# Designing a minibinder against a transposase

Target sequence: MDILRHSYRKKGQIEFWFDEFPHSPAVLTPIRHYYFVRYVKWSRHDPPVTRKDLEKMEILANTMLGTLQDYRKRKAYKSPLS

Starting binder sequence: SKEELKKLVKKTFTDFWRILGKKQGNEEDVIEWAEEKGDILAEAAVDGDEAAIETAEEVAEELARLA

Predicted complex (target, then binder):
């Protein structure tokens, strides 16, 4: 999974298009010092978006935005098994 | 109140992902993710994060587009 493009939205939100879901951009929102997927504008022309896909999307976006370390700390505290 | 806001934000977020998961055919998979992220979002909303507070409006609009 790779980022195709991104677009900045109002209120600090960012839309990301991924190569595996070209018709279904993910809307990420900044919470404190990292970003997470708020929702996906899912198209039925794309495959189902899984939990693993959502985690990959968040990792890729936070890597590009320079916030991956903060993202990993929050995830570890909330979900030790994932 | 803060507790009411927390519940509203989490419920709205998890309801969106439940409905999307039903449309995709993978509800059980995305619900686990949604509950984990919903707690994070609700905590941010109590701390005054405007993006977290606005989740309900944007999620409702996106649900309408899905239909």
């Amino acid at each position: 999974m790779d980022i195709l493009r991104h677009s900045y939205r109002k209120k600090g939100q960012i839309e990301f298009w991924f190569d595996e879901f070209p018709h279904s951009p993910a809307v990420l929102t900044p919470i404190r010092h990292y970003y997470f997927v708020r929702y996906v504008k899912w198209s039925r022309h794309d495959p189902p978006v899984t939990r693993k896909d959502l985690e990959k999307m968040e990792i890729l976006a936070n890597t590009m935005l320079g916030t991956l370390q903060d993202y990993r700390k929050r995830k570890a505290y909330k979900s030790p098994l994932s | 109140s803060k507790e009411e806001l927390k519940k509203l934000v989490k419920k709205t977020f998890t309801d969106f992902w439940r409905i999307l998961g039903k449309k995709q055919g993978n509800e059980e998979d995305v619900i686990e993710w949604a509950e984990e992220k919903g707690d994070i979002l609700a905590e941010a909303a109590v701390d005054g994060d405007e993006a977290a507070i606005e989740t309900a409006e944007e999620v409702a609009e996106e649900l309408a587009r899905l239909a």

All structures and binding outcomes here are computational predictions, not measurements.

## 1. N26I, A52I, E58F, L66Y

In the starting binder, loop residue Asn26 hydrogen-bonds to the backbone of target Val49. On helix 3, Glu58 hydrogen-bonds to target Gln13 and forms a salt bridge with target Arg38, Ala52 grazes target Ile31, and Leu66 has no stable contact.

Predicted binding is reduced, so the starting design remains the incumbent. The mutant cannot be placed reliably on the target. Losing the polar contacts of Asn26 and Glu58 is a plausible cause, but no substitution is isolated.

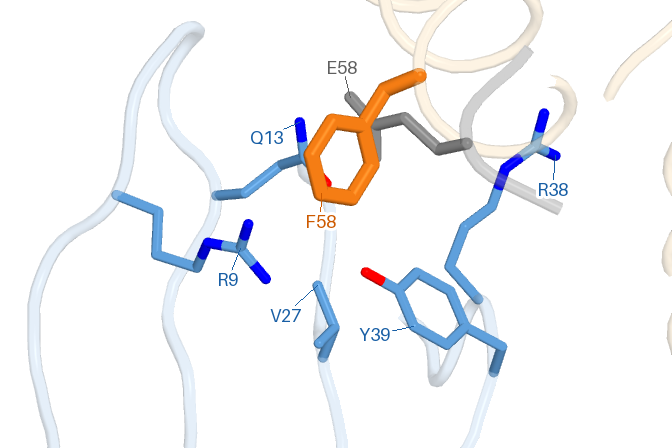
E58F near target Gln13, Arg38 and Tyr39, with the old side chain gray, the new one orange and target residues blue. In every panel, a dashed line is a polar contact in that particular model; a bond that most other predictions lack is treated as absent in the text.

## 2. I40N

Ile40, on binder helix 2, rests against target Arg74 and Lys78.

Predicted binding is essentially unchanged, and the incumbent stays. Asn40 only brushes target Ile31. Elsewhere, salt bridges to target Arg32 and Lys11 give way to others with Arg9 and Lys10. The isoleucine's packing appears dispensable, or is offset by these shifts.

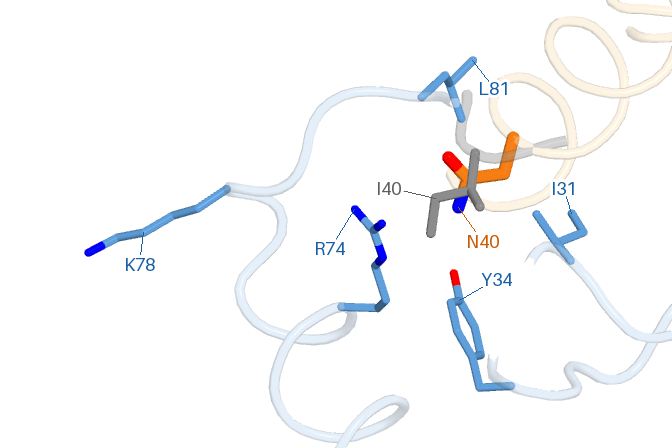
I40N with target Ile31, Arg74 and Lys78.

## 3. L20V, N26Y, E36D

Binder Leu20, on helix 1, packs against target Trp42. Asn26 bonds to the backbone of target Val49, and Glu36 on helix 2 pairs with target Arg51.

The mutant ranks worse and is dropped. Val20 loses contact with the tryptophan, Tyr26 trades the hydrogen bond for packing against target Pro48 and Thr50, and Asp36 keeps the salt bridge. The shorter side chain at 20 and the missing amide at 26 are the likelier causes.

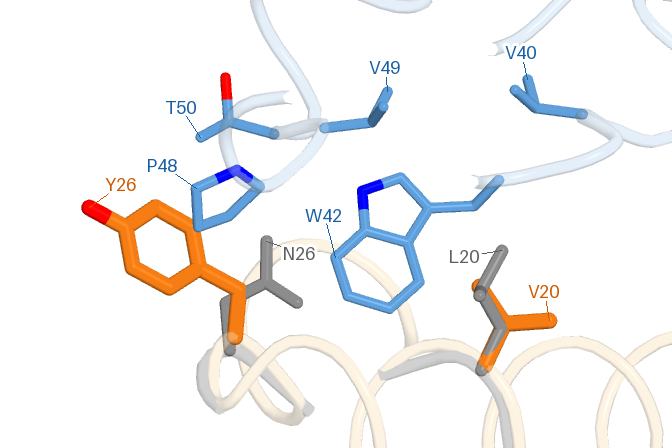
N26Y and L20V beside target Trp42, Pro48, Val49 and Thr50.

## 4. E36Q, A44G, E58V, E62K

On binder helix 2, Glu36 pairs with target Arg51, and Ala44 lightly contacts target Ile31 and Arg32. On helix 3, Glu58 engages target Gln13 and Arg38, while Glu62 lies against target Tyr39.

This mutant ranks about level with the incumbent and is not adopted. Gln36 loses its salt bridge, Gly44 has no stable contact, and Val58 and Lys62 both meet target Tyr39. New packing may compensate for the lost polar interactions.

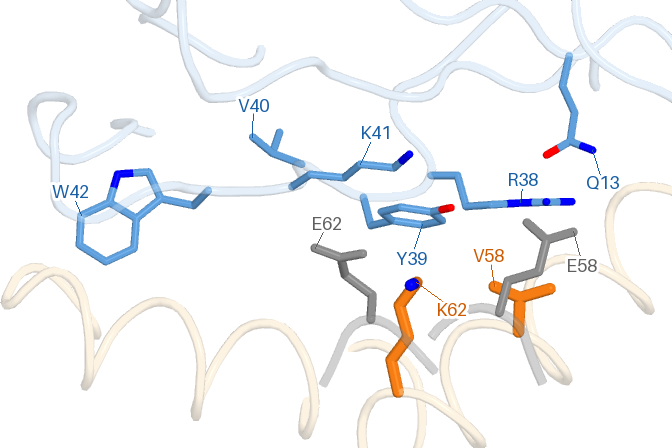
E58V and E62K near target Gln13, Arg38 and Tyr39.

## 5. I40L, E43Q

Binder Ile40 contacts target Arg74 and Lys78. Glu43, a helical turn away, just reaches target Arg32 and Arg74.

The pair is expected neither to help nor to hurt, and the incumbent stands. Leu40 only skims target Tyr34 and Arg74, and Gln43 remains at the fringe of target Arg32. As with I40N, close packing at position 40 seems to matter little.

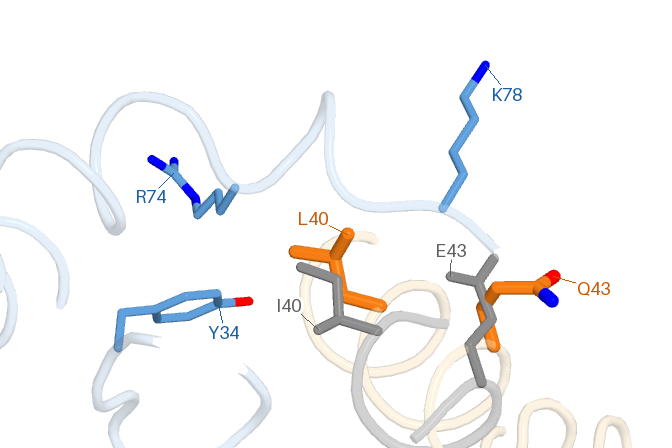
I40L and E43Q with target Tyr34, Arg74 and Lys78.

## 6. D49N

Asp49, in the loop between binder helices 2 and 3, makes marginal contact with target Ile31 and Arg32.

Predicted binding is improved, and this mutant becomes the incumbent. Asn49 hydrogen-bonds to the backbone of target Pro30, plausibly because an amide can donate a hydrogen bond where a carboxylate cannot. Nearby, binder Ala51 settles against the same proline and binder Glu50 pairs with target Lys11, although the salt bridge to target Arg38 is lost.

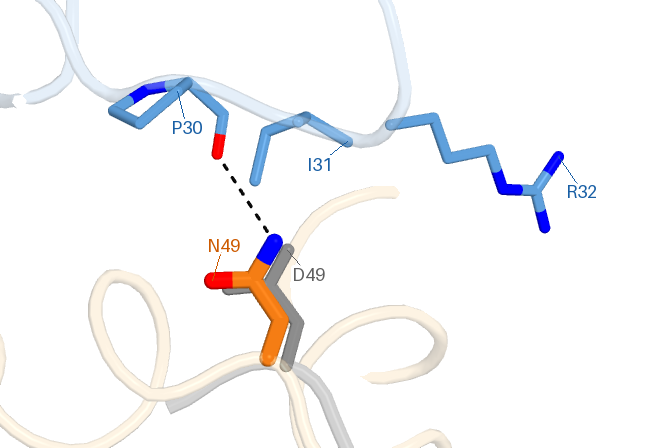
D49N beside target Pro30, Ile31 and Arg32.

## 7. F16L, W33Y, K37R

Phe16, on binder helix 1, touches target Tyr39. On helix 2, Trp33 packs against target Val37, Arg51 and Leu54, while Lys37 lies on target Phe36 and pairs with target Glu58.

The result is a better predicted binder, and all three substitutions are carried forward. Tyr33 still packs against target Arg51 and Leu54 and adds hydrogen bonds to target Glu58 and the backbone of target Val37. Leu16 and Arg37 preserve the earlier contacts, though Arg37 sits near the like charge of target Arg74. The tyrosine hydroxyl is a likely contributor, but it is not tested alone.

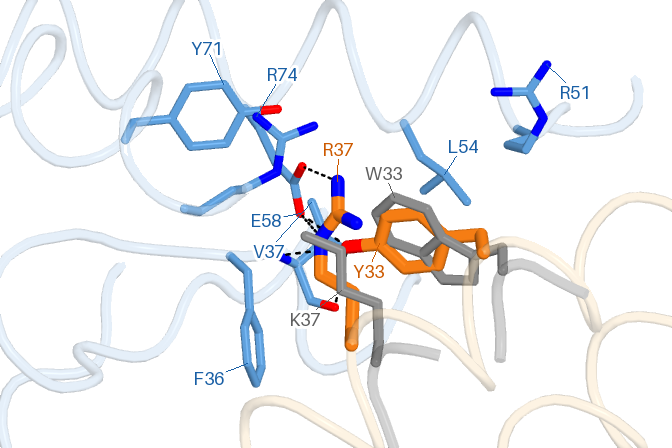
W33Y and K37R among target Phe36, Val37, Leu54, Glu58 and Arg74.

## 8. T55E, V59I

On the incumbent's helix 3, Thr55 hydrogen-bonds to target Thr29, and both Thr55 and Val59 pack against target Arg38.

These substitutions are predicted to weaken binding and are discarded. Glu55 adds a hydrogen bond to target Gln13 and a salt bridge to target Arg38, yet Ile59 scarcely reaches that arginine. Binder Ala44, Ala51 and Ala52 also lose their packing around target Pro30 and Ile31. The larger side chains may disturb the fit more than the new bonds repay.

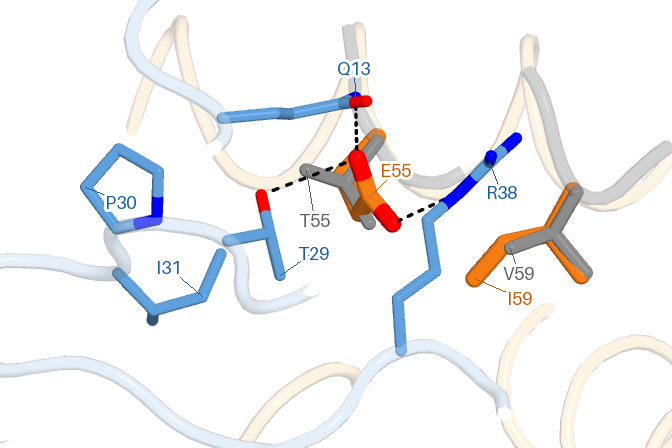
T55E and V59I near target Gln13, Thr29 and Arg38.

## 9. A51N, E62L

On binder helix 3, Ala51 rests against target Pro30, while Glu62 now has no lasting contact.

The mutant ranks better and takes over as incumbent. Asn51 stays on the proline, and Leu62 packs against target Tyr39. Covering that aromatic ring with a hydrophobic side chain could explain the gain, despite some lost packing at target Ile31, though Asn51 may also contribute.

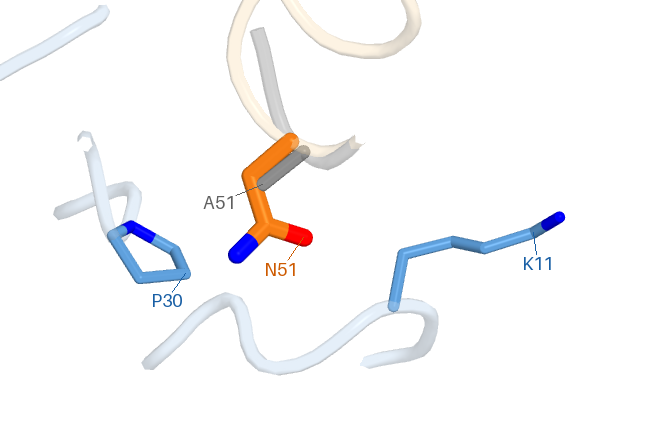
A51N with target Lys11 and Pro30.

## 10. W17P, E36D, E43D, E54D

Trp17, on binder helix 1, packs along target Val37 to Val40 and against Leu54, and hydrogen-bonds to the backbone of target Arg38. Binder Glu36 pairs with target Arg51, Glu43 grazes target Arg32, and Glu54 touches target Lys11.

Predicted binding is greatly reduced, so the incumbent is kept. Pro17 retains none of the tryptophan's contacts, and Asp36 loses the salt bridge, while Asp43 and Asp54 contact the target as before. W17P is the main suspect, since it removes a large anchor and puts a helix-breaking residue in its place.

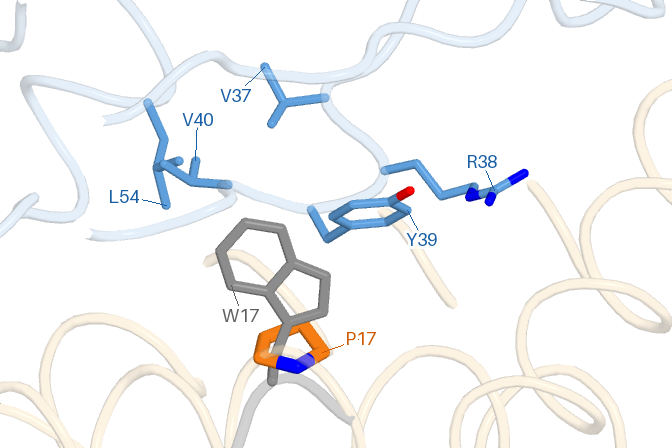
W17P facing target Val37, Arg38, Tyr39, Val40 and Leu54.

## 11. D29Y, R37V, N49L

Asp29, on binder helix 2, packs against target Thr50 and Arg51 and hydrogen-bonds to the latter's backbone. Binder Arg37 engages target Phe36 and Glu58, while Asn49 now only brushes target Arg32.

This is a far poorer predicted binder and is set aside. No dependable binding arrangement emerges, so its contacts are unknown. Tyrosine probably cannot mimic the aspartate's compact backbone bond, and valine cannot form a salt bridge, but their effects are not separable.

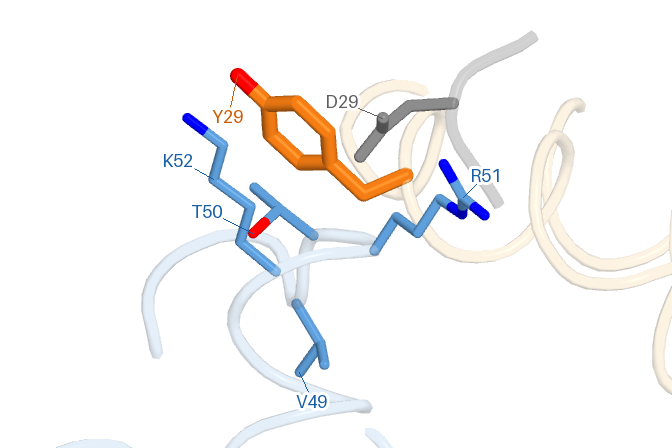
D29Y near target Thr50 and Arg51, with the mutant overlaid on the incumbent's pose.

## 12. D47L, E54S, E58H

Binder Asp47, on helix 2, forms a salt bridge with target Arg32. On helix 3, Glu54 lies against target Lys11, and Glu58 bonds to target Gln13 and Arg38.

The mutant ranks far worse, leaving the incumbent in place. Its position on the target is uncertain. Each substitution removes an acid facing a basic residue, suggesting that their combined charge matters, even though mutant 4 tolerates losing binder Glu58.

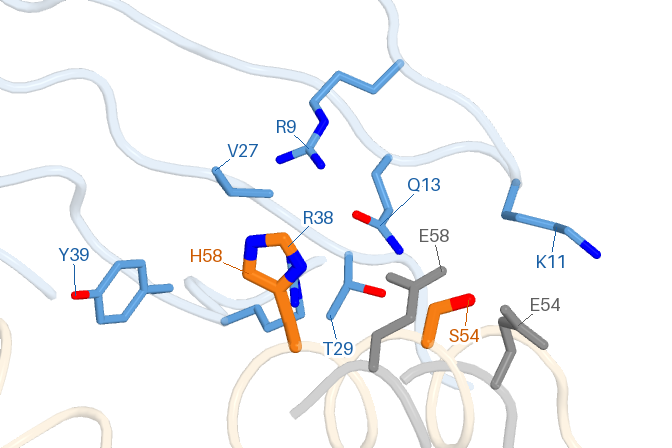
E58H and E54S near target Lys11, Gln13 and Arg38, with the mutant overlaid on the incumbent's pose.

## 13. F13Y, E27G, R37K

Phe13, on binder helix 1, packs against target Phe36 and Arg38. On helix 2, Glu27 has no stable target contact, and Arg37 meets target Phe36 and Glu58.

The combination is expected to hurt substantially and is rejected. Tyr13 keeps its packing and adds a hydrogen bond to the backbone of target Val37, while Lys37 reproduces the arginine's contacts. Binder Leu16, Trp17 and Ala44 lose some packing, but the contacts do not clearly explain so large a drop. Glycine may destabilize helix 2, or the added hydroxyl may displace its neighbors.

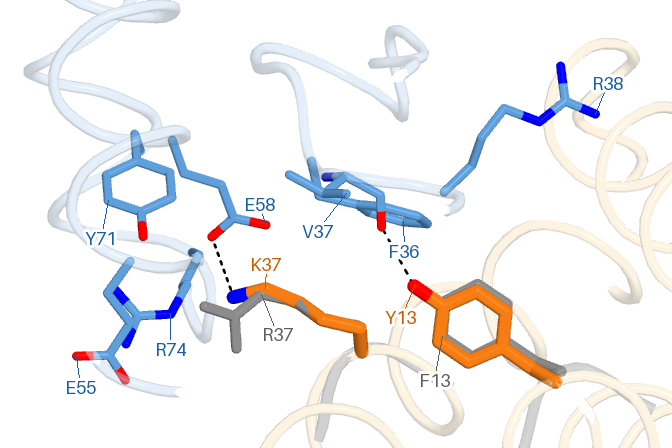
R37K and F13Y with target Phe36, Val37, Arg38 and Glu58.

## 14. Q24E, E36P, E43Y, L66F

Gln24, on binder helix 1, nestles against target Trp42, Pro48 and Val49 and hydrogen-bonds to the valine's backbone. Binder Glu36 pairs with target Arg51, while Glu43 and Leu66 just reach target Arg32 and Tyr39, respectively.

Predicted binding is sharply reduced, and nothing is carried forward. The modelled complex is too uncertain to assign contacts. Proline may distort helix 2, and Glu24 lacks glutamine's side-chain hydrogen-bond donor; either could be responsible.

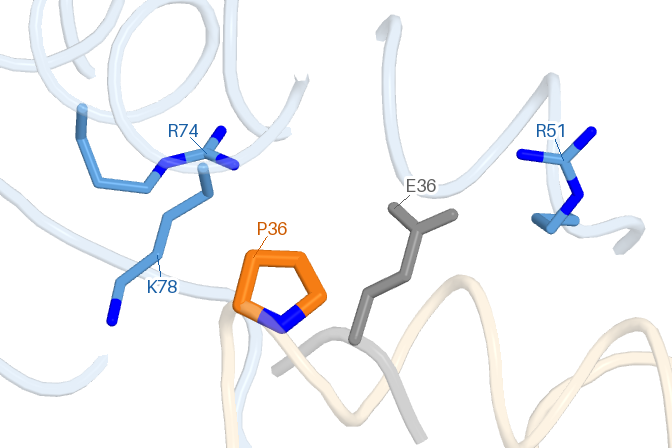
E36P near target Arg51, Arg74 and Lys78.

## 15. T14V, E36D, N51D, E54D

Thr14, on binder helix 1, makes no persistent contact. Glu36 pairs with target Arg51 but also lies near the like-charged target Glu55. Binder Asn51 and Glu54 touch target Pro30 and Lys11, respectively.

Together the substitutions are predicted to strengthen binding, giving a new incumbent. Asp54 forms a salt bridge with target Lys11, Asp51 stays on the proline, and Val14 remains out of contact. Asp36 sheds both the salt bridge and the repulsive neighbor, while binder Ala44 and Ala52 regain packing on target Ile31. Better charge matching may underlie the gain. E36D and E54D also occur in mutant 10, which adds to the suspicion of W17P there.

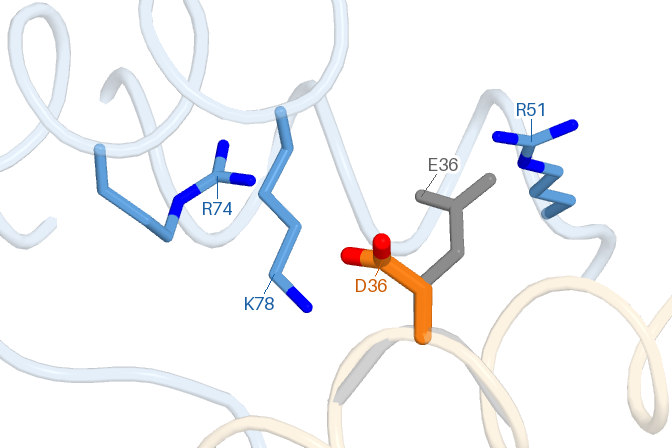
E36D with target Arg51, Arg74 and Lys78.

## 16. D47P

Asp47, at the end of binder helix 2, pairs with target Arg32.

This substitution alone makes a much poorer predicted binder, and the incumbent is retained. Pro47 has no stable contact, binder Gln24 loses a hydrogen bond to target Trp42, and Ala52 no longer packs against target Ile31. Both the missing charge and proline's backbone constraints may contribute.

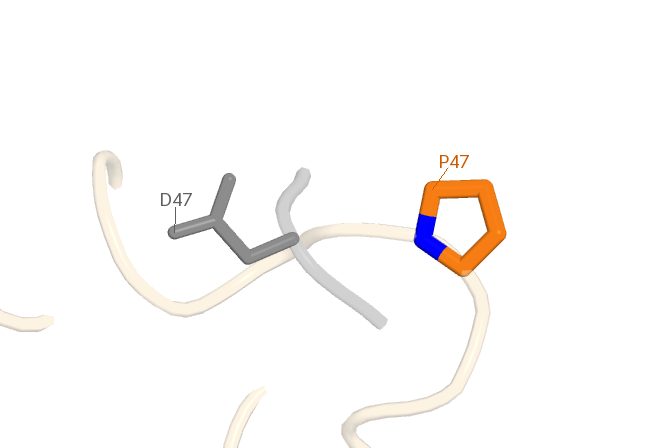
D47P, with the earlier binder overlaid on the new pose and no target residue near enough to draw.

## What the predictions favor

The best design is mutant 15, which ranks far better than the start and has a confidently predicted interface. It carries T14V, F16L, W33Y, E36D, K37R, D49N, A51D, E54D and E62L.

Final binder sequence: SKEELKKLVKKTFVDLWRILGKKQGNEEDVIEYAEDRGDILAEAAVDGNEDAIDTAEEVAELLARLA

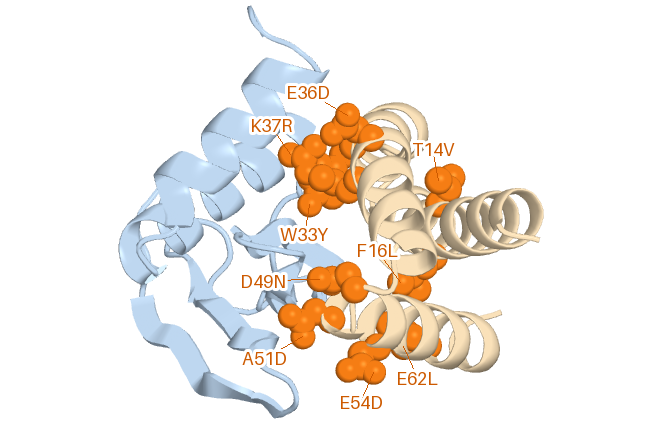
The final complex, with the target pale blue, the binder pale orange and side chains that differ from the start as orange spheres.

The predictions favor an aromatic center over the target strand from Phe36 to Tyr39. Binder Phe13 and Trp17 pack there, and Trp17 and Tyr33 hydrogen-bond to its backbone. Aliphatic side chains suit the surroundings, with Leu20 on target Trp42, Leu41 on target Ile31 and Phe36, and Leu62 on target Tyr39. Compact residues at binder positions 44, 52, 55 and 59 appear to allow a close fit.

Around this center, the models favor polar side chains. Binder Gln24, Asn26 and Asp29 bond to the target backbone at Val49 and Arg51, and asparagine is preferred to aspartate at binder position 49. Acids at binder positions 32, 47, 54 and 58 meet target Arg51, Arg32, Lys11 and Arg38, respectively, while binder Arg37 pairs with target Glu58. Binder position 40 looks tolerant.

Most substitutions are tested in groups, so individual preferences remain inferences. Overall, the predictions disfavor proline in the binder's helices, removal of several interface acids at once, joint enlargement of positions 55 and 59, and hydrophobic or aromatic replacements for the backbone-bonding Asn26 and Asp29.